Reshaping a minibinder for a bacterial SET domain methyltransferase

The target is a bacterial SET domain-containing protein-lysine N-methyltransferase: MQAVLQKSGQVEMAEKKSLAVKKVRNGRGIVALKAFRRGAIVMEVVGKIVTDDEVWGYWEIDERLGANCYRYDDDHYLDPDGQIGAFANHSCNPNTGLVKRGRRLLLKAIAPIAAGDEVTHDYSTLLGGDDVWTMRCNCGESNCRRTVRNVGKLPAARVREYRKLGIIPDFIYATRNLKV

The starting binder has 94 residues and three helices: MTYEEKLKKMYQKLFKIFVALQRSVRKTKKSIKKGDKKQAKEDKKELKKVKDEFIKVYEEYKKKFAGSKNKDIKLILRLYHEAIKELFELIQKL

In silico complex, binder last:
């Protein structure tokens, strides 16, 4: 186990060369170190698959531990703790979106990304209509929604575009009409 | 108790009940989707109880800090107000 973990550092160094965690507008974020074309896979979101009950337990220990988890399916989250995906920030005008391919969560470029750009995604694509959590948004984009809400509160045109790009998981999309 | 301690206690209490709400919403949705009418009835009853407790605690803090000019208190109360609105809309559809 320990020897395998030490050898995996070579893979981390390769990923580190294309991405870095740096100071950004709203704390720390993932910054591209090279260009990515539209449609390119920018990174995999790596982490432990945990139940929703485990995530509620994380919130009881430390709100940040629970809030950092990605919805994975109806009953599970992916916990990115200790991995670069823990630093992926929200934007109301994102340059990536989450795509699930088999069991893997991937950030796919939905716009050209230049070296130096922050890698962002829209958190509303992972907040189902059964999620009541919100956050204040300070992304600075001209189309900023000011409050990040669940998928059911996104403008209809935005939902259509995101679905066309494949960046709203089916299990999230299915919940969109639980809200007005 | 210091200002920071009061704010932390308010946030922790509201957040704990909010987590209970989120858990209850998910449980209720699952029992309805399965078609388990007995479990869905029990889950809806529990959801109503947790909702009522959340609103009660929220209103207590809103009243306690009425007129506060503290930005952190105002932000916390606004965030939970928005969560309450989402909760009411969701419960009506369950």
């Amino acid at each position: 186990m320990q020897a395998v973990l030490q050898k995996s550092g070579q893979v981390e160094m390769a990923e580190k060369k294309s991405l870095a965690v740096k100071k950004v507008r709203n704390g720390r974020g993932i910054v591209a170190l090279k260009a990515f074309r539209r449609g390119a896979i920018v990174m995999e979101v790596v982490g432990k698959i945990v139940t929703d009950d485990e995530v509620w337990g994380y919130w009881e220990i430390d709100e940040r531990l629970g809030a950092n988890c990605y919805r994975y399916d109806d009953d599970h989250y992916l916990d990115p703790d200790g991995q670069i995906g823990a630093f992926a920030n929200h934007s109301c005008n994102p340059n990536t979106g989450l795509v699930k391919r088999g069991r893997r969560l991937l950030l796919k470029a939905i716009a050209p990304i230049a070296a130096g750009d922050e890698v962002t995604h829209d958190y509303s694509t992972l907040l189902g209509g059964d999620d009541v959590w919100t956050m204040r948004c300070n992304c600075g984009e001209s189309n900023c929604r000011r409050t990040v809400r669940n998928v059911g509160k996104l403008p209809a045109a935005r939902v259509r575009e995101y679905r066309k790009l494949g960046i709203i998981p089916d299990f999230i999309y299915a919940t969109r009409n639980l809200k007005v | 108790m210091t200002y920071e301690e009061k704010l932390k206690k308010m946030y922790q209490k509201l957040f704990k009940i909010f987590v209970a709400l989120q858990r209850s919403v998910r449980k209720t949705k699952k029992s309805i989707k399965k078609g388990d009418k007995k479990q869905a009835k029990e889950d809806k009853k529990e959801l109503k109880k947790v909702k009522d407790e959340f609103i009660k605690v929220y209103e207590e803090y809103k009243k306690k800090f009425a007129g506060s000019k503290n930005k952190d208190i105002k932000l916390i109360l606004r965030l939970y107000h928005e969560a309450i609105k989402e909760l009411f809309e969701l419960i009506q559809k369950l």

Binder helix 1 lies across the target's Trp56, Trp59, Val132 and Trp133 and pairs its basic residues with nearby aspartates. Helix 3 runs past the target's Met135, Arg149, Lys153 and Leu178. All structures here are computer models, and all binding effects are predicted from them rather than measured. Each step alters the template, the best design so far.

The first step is L90K, at a helix 3 leucine resting on the target's Leu178. It underperforms in silico and is dropped. The lysine cannot be placed reliably, so a mismatch between charge and a greasy surface is only a guess.

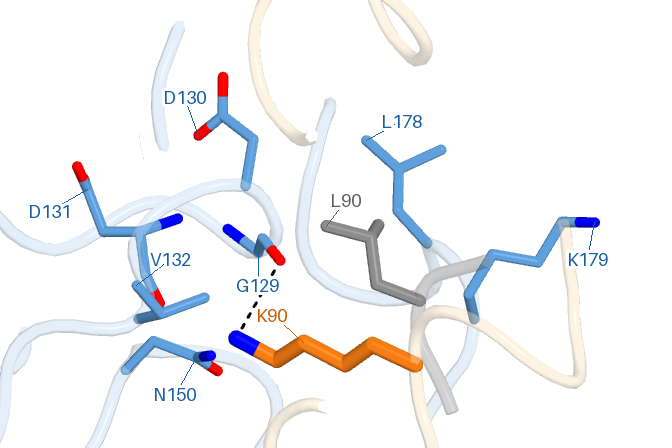
L90K, with the old side chain gray, the new one orange and target residues blue, including Asp130, Leu178 and Lys179. These views use one predicted model apiece and draw its polar contacts as dashes; the text counts only contacts that most of the models share.

E86N replaces a helix 3 glutamate that leans on the target's Lys153. The result is far superior by the score and becomes the template. Asn86 has no steady partner, but the binder shifts: helix 1 gains contacts with the target's Asp130, Val132 and Val180, while helix 3 loses salt bridges to Arg149 and Lys153. Removing a negative charge near the target's acidic Asp130–Asp131 loop may permit a better fit.

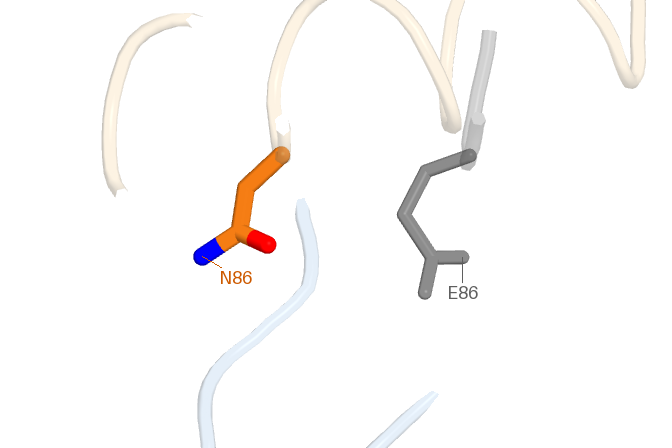
E86N, with the old binder laid onto the new pose.

In helix 1, R23L alters an arginine lying against the target's Trp56. This is predicted to destabilize the complex greatly, so Arg23 stays. Leucine still meets the tryptophan, but the binder moves and its Arg26 loses a salt bridge to the target's Asp131. The acidic surroundings probably favor a positive side chain.

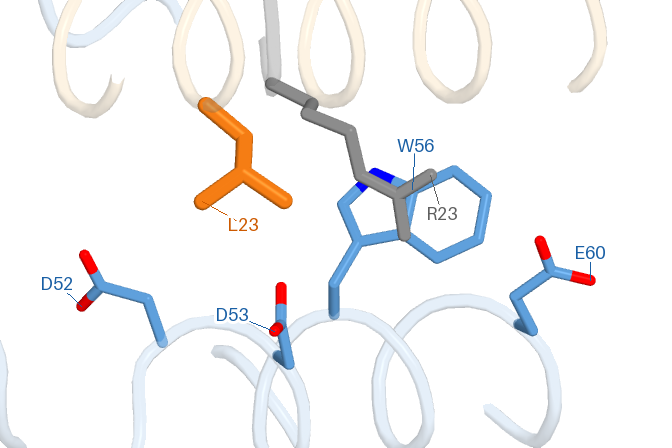
R23L beside the target's Asp52, Asp53, Trp56 and Glu60.

F18L and L94M come together. Phe18 in helix 1 contacts the target's Val132 and Trp133, and Leu94, at the binder's end, also touches Val132. The pair outperforms the template by a wide margin in silico, and both are kept. Leu18 retains those partners, Met94 has no lasting contact, and in the shifted pose the binder's Gln22 reaches target Trp59 while Arg23 pairs with target Glu60. The smaller leucine may let helix 1 settle, though neither change can be credited alone.

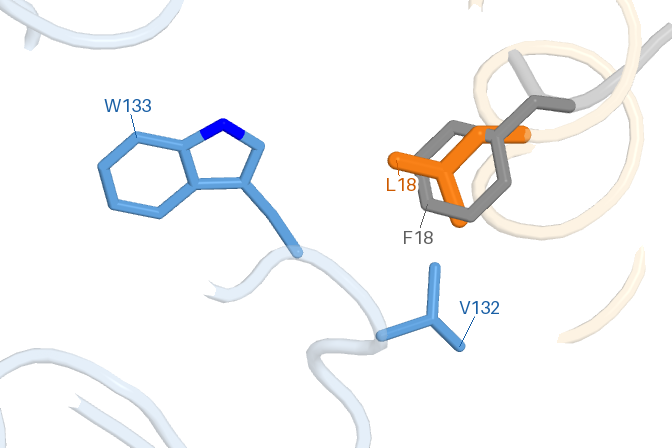
F18L with the target's Val132 and Trp133.

Q92K changes a binder loop residue that sits against the target's Lys179 and Val180. The variant is expected to be a weaker binder and is set aside. Lys92 finds no stable partner, and the binder's Glu89 loses its bonds to the target's Lys153 and Lys179. Repulsion between lysines is a plausible cause.

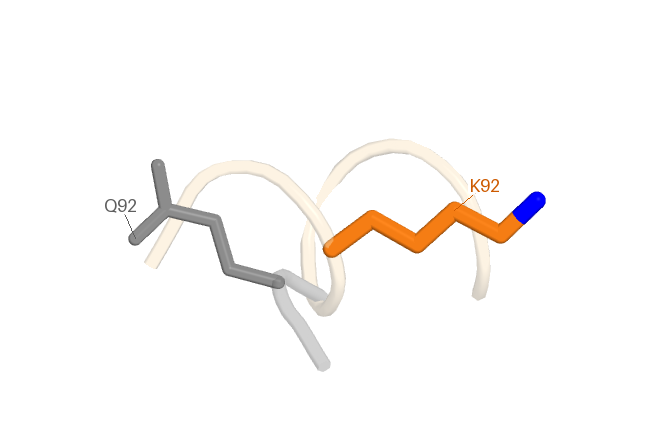
Q92K, with the old binder superimposed on the new pose.

A83V enlarges a helix 3 alanine that grazes the target's Val132 and Thr134. The change is computed to be favorable and joins the template. Valine touches the same residues just as lightly, so the contacts do not explain the gain.

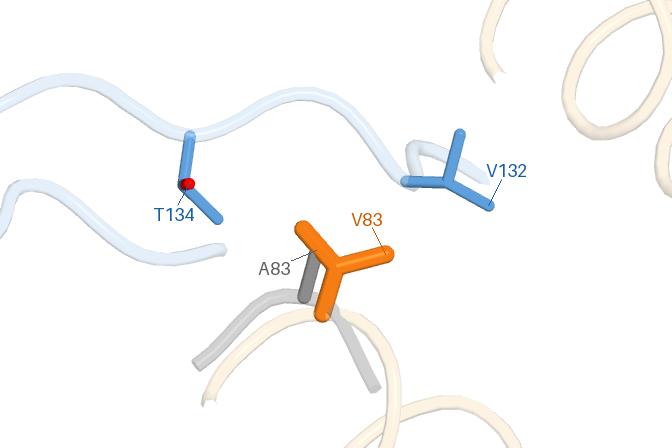
A83V near the target's Val132 and Thr134.

Next door, E82Y replaces a glutamate that forms a salt bridge with the target's Arg149. It is far inferior by the score, and Glu82 remains. Tyrosine only brushes the arginine, and helix 1 loses contacts with the target's tail. The charge pairing seems to matter in this pose.

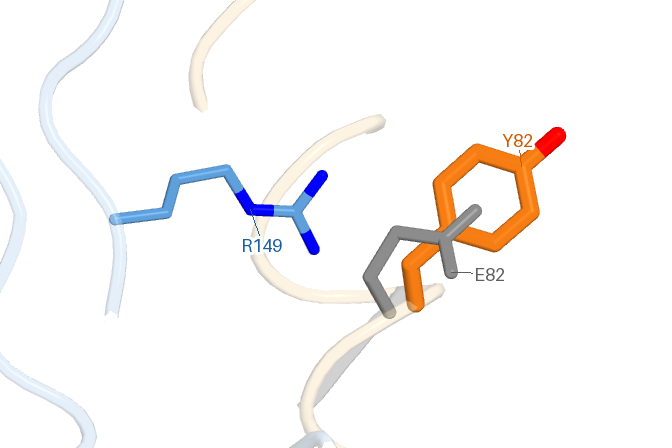
E82Y and the target's Arg149, with the old binder laid onto the new pose.

I91R alters a binder loop isoleucine in faint contact with the target's Val180. It underperforms badly in silico and is discarded. The arginine just reaches the target's Lys153, and contacts around Val180 are reshuffled. Like charges may be responsible, or isoleucine may support the binder's own fold.

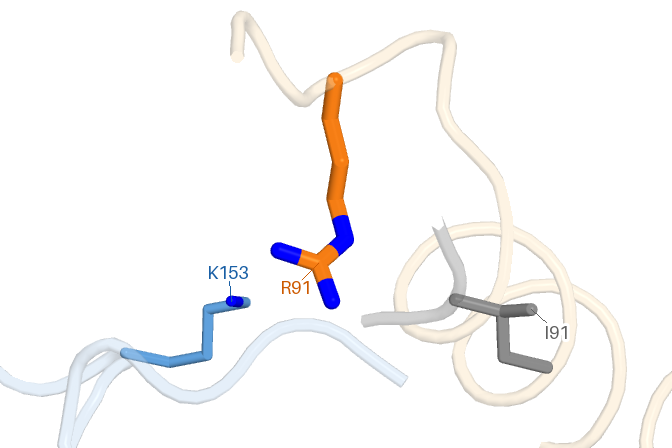
I91R and the target's Lys153, with the old binder overlaid on the new pose.

The next step combines Q22L and L79Q. Gln22 in helix 1 nestles among the target's Trp56, Trp59, Asp131 and Val132, hydrogen bonding to the backbone of Asp130 and Val132. Leu79 in helix 3 lies on the target's Thr134 and Met135. This design is expected to be a much weaker binder, and neither change is kept. Leu22 retains only Trp59, while Gln79 trades its packing for a hydrogen bond to the Thr134 backbone. Leucine's side chain cannot hydrogen bond, a likely cost at position 22, but the effects are not separated.

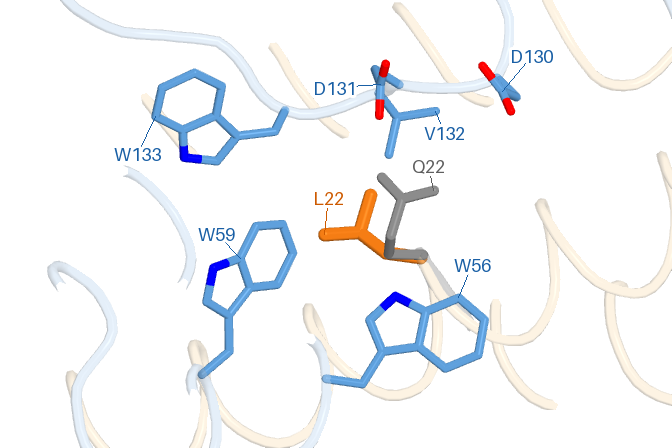
Q22L among the target's Trp56, Trp59 and Asp130 through Trp133.

K33T shortens a helix 1 lysine paired with the target's Asp74. The change is computed to be unfavorable and is left out. Threonine makes no steady contact, presumably being too short and lacking the charge to hold the aspartate.

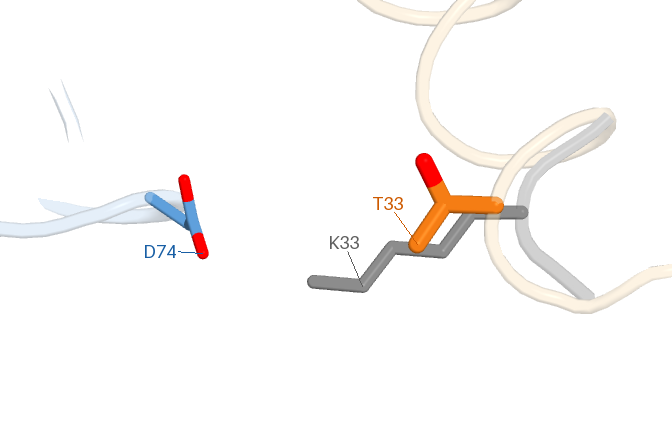
K33T with the target's Asp74.

F15R swaps out a helix 1 ring that rests on the target's Trp59 and Glu63. By the score it is inferior, so Phe15 stays. Arginine hydrogen bonds to the Trp59 backbone but loses the packing, which suggests that aromatic contact is worth more here.

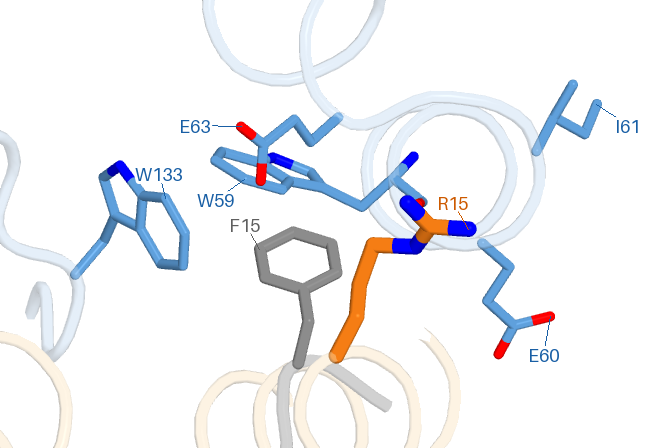
F15R near the target's Trp59, Glu60, Glu63 and Trp133.

L18F and L90P are tried together. The binder's Leu18 touches the target's Val132 and Trp133, while Leu90 lies against the target's Leu178 and Val180 and shares a backbone hydrogen bond with Val180. The pair is predicted to destabilize the complex severely, and both leucines stay. Phe18 keeps its partners and adds target Trp59, whereas Pro90 merely skims target Lys153. Proline, which strains helices and lacks a backbone NH, is the likelier culprit, though Phe18 may contribute.

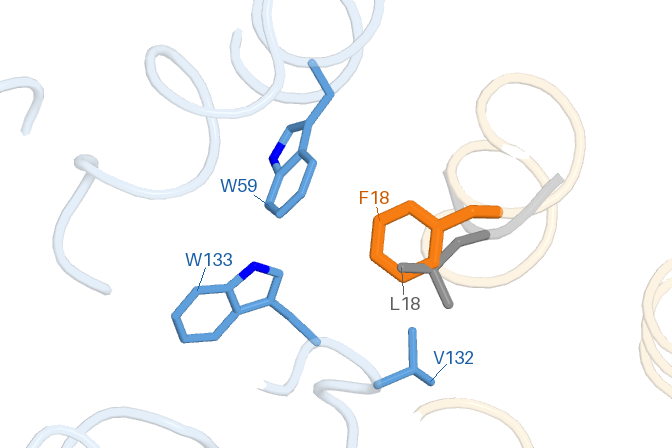
L18F with the target's Trp59, Val132 and Trp133.

N86T revisits the helix 3 asparagine, now at the fringe of the target's Asp131, Asn150 and Lys153. The designs are about level in silico, and Asn86 is retained. Threonine packs against the target's Val132 without clear benefit. That fits the idea that shedding glutamate's charge or length is what counts.

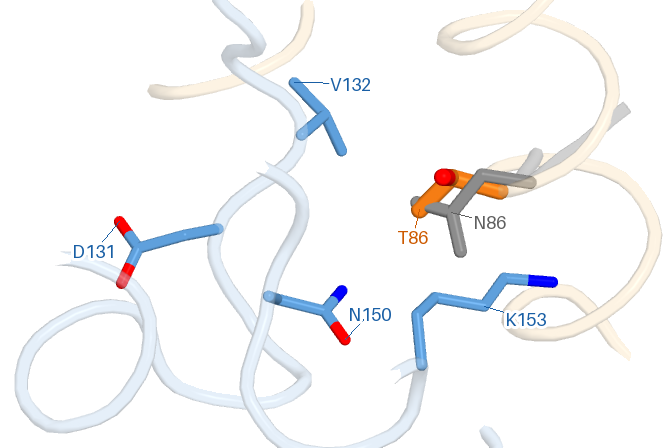
N86T amid the target's Asp131, Val132, Asn150 and Lys153.

In helix 2, K44R changes a lysine touching the target's Val180. The effect is computed to be roughly neutral, leaving the template as it is. Arginine keeps the contact and adds a hydrogen bond to the Val180 backbone, so either long, basic residue apparently serves.

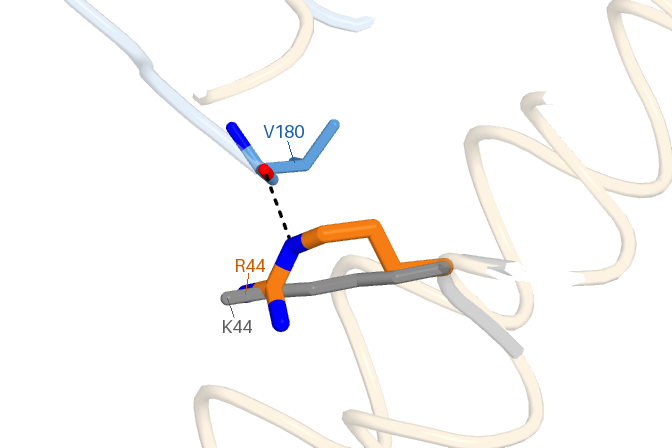
K44R beside the target's Val180.

L79H replaces the helix 3 leucine covering the target's Thr134 and Met135. A weaker binder is expected, and the change is dropped. Histidine contacts and hydrogen bonds to Thr134 but lets go of Met135, as glutamine does. Nonpolar contact with the methionine probably matters more than an added polar bond.

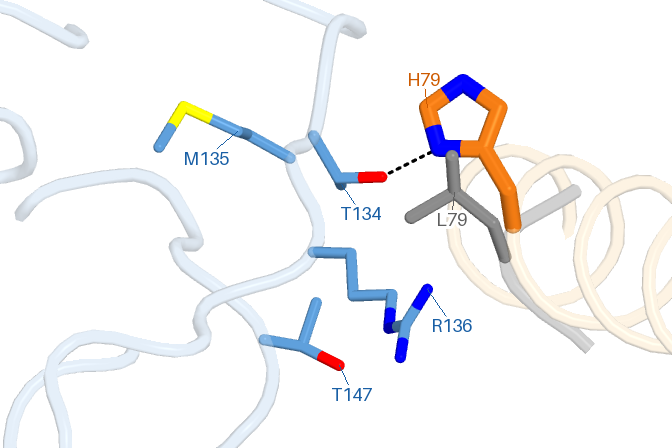
L79H with the target's Thr134, Met135, Arg136 and Thr147.

L90A trims the helix 3 leucine that holds the target's Leu178 and Val180. It is far inferior by the score and is not adopted. Alanine scarcely reaches Leu178, and the binder shifts, parting its Arg23 from the target's Glu60. Since alanine suits helices, this points to a need for nonpolar bulk, consistent with the lysine and proline results.

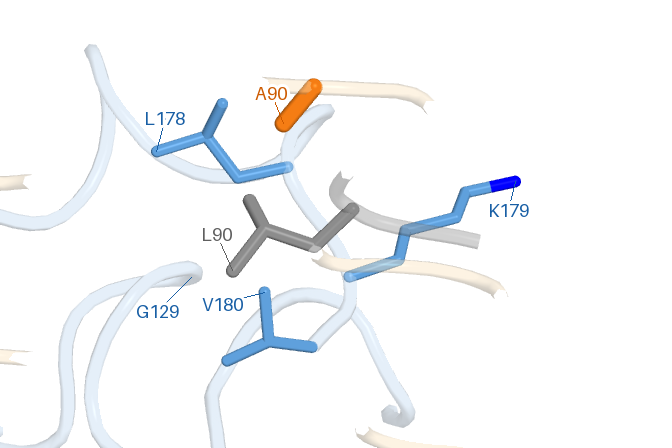
L90A near the target's Gly129, Leu178, Lys179 and Val180.

The best design carries F18L, A83V, E86N and L94M. It is far superior to the start by the score, and its interface is modelled with confidence.

Its sequence is: MTYEEKLKKMYQKLFKILVALQRSVRKTKKSIKKGDKKQAKEDKKELKKVKDEFIKVYEEYKKKFAGSKNKDIKLILRLYHEVIKNLFELIQKM

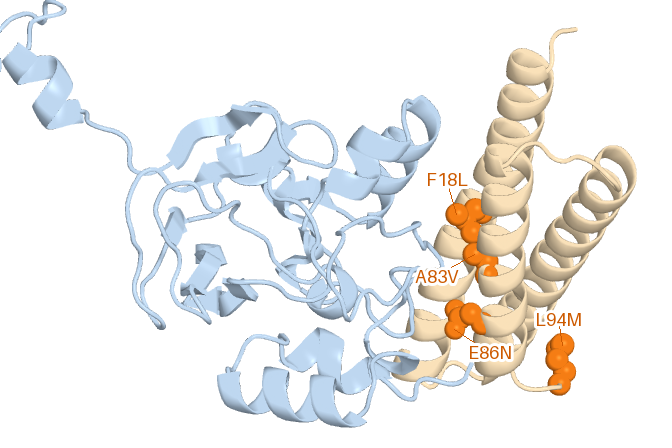
The final complex, with the target pale blue, the binder pale orange and side chains that differ from the start as orange spheres.

On binder helix 1, the predictions favor nonpolar Phe15, Leu18 and Val19 against the target's tryptophans, with Gln22 bonding to the backbone of the target's acidic loop. They also favor long, basic side chains at binder positions 23 and 33, which join Arg26, Lys29 and Lys30 in pairing with the target's carboxylates.

On helix 3, they favor leucines at 79 and 90, glutamate at 82 facing the target's Arg149, valine over alanine at 83, and a small neutral residue at 86. They disfavor added positive charge at binder positions 90 to 92, a smaller side chain at 90, and giving up nonpolar packing at 15 or 79 for a hydrogen bond.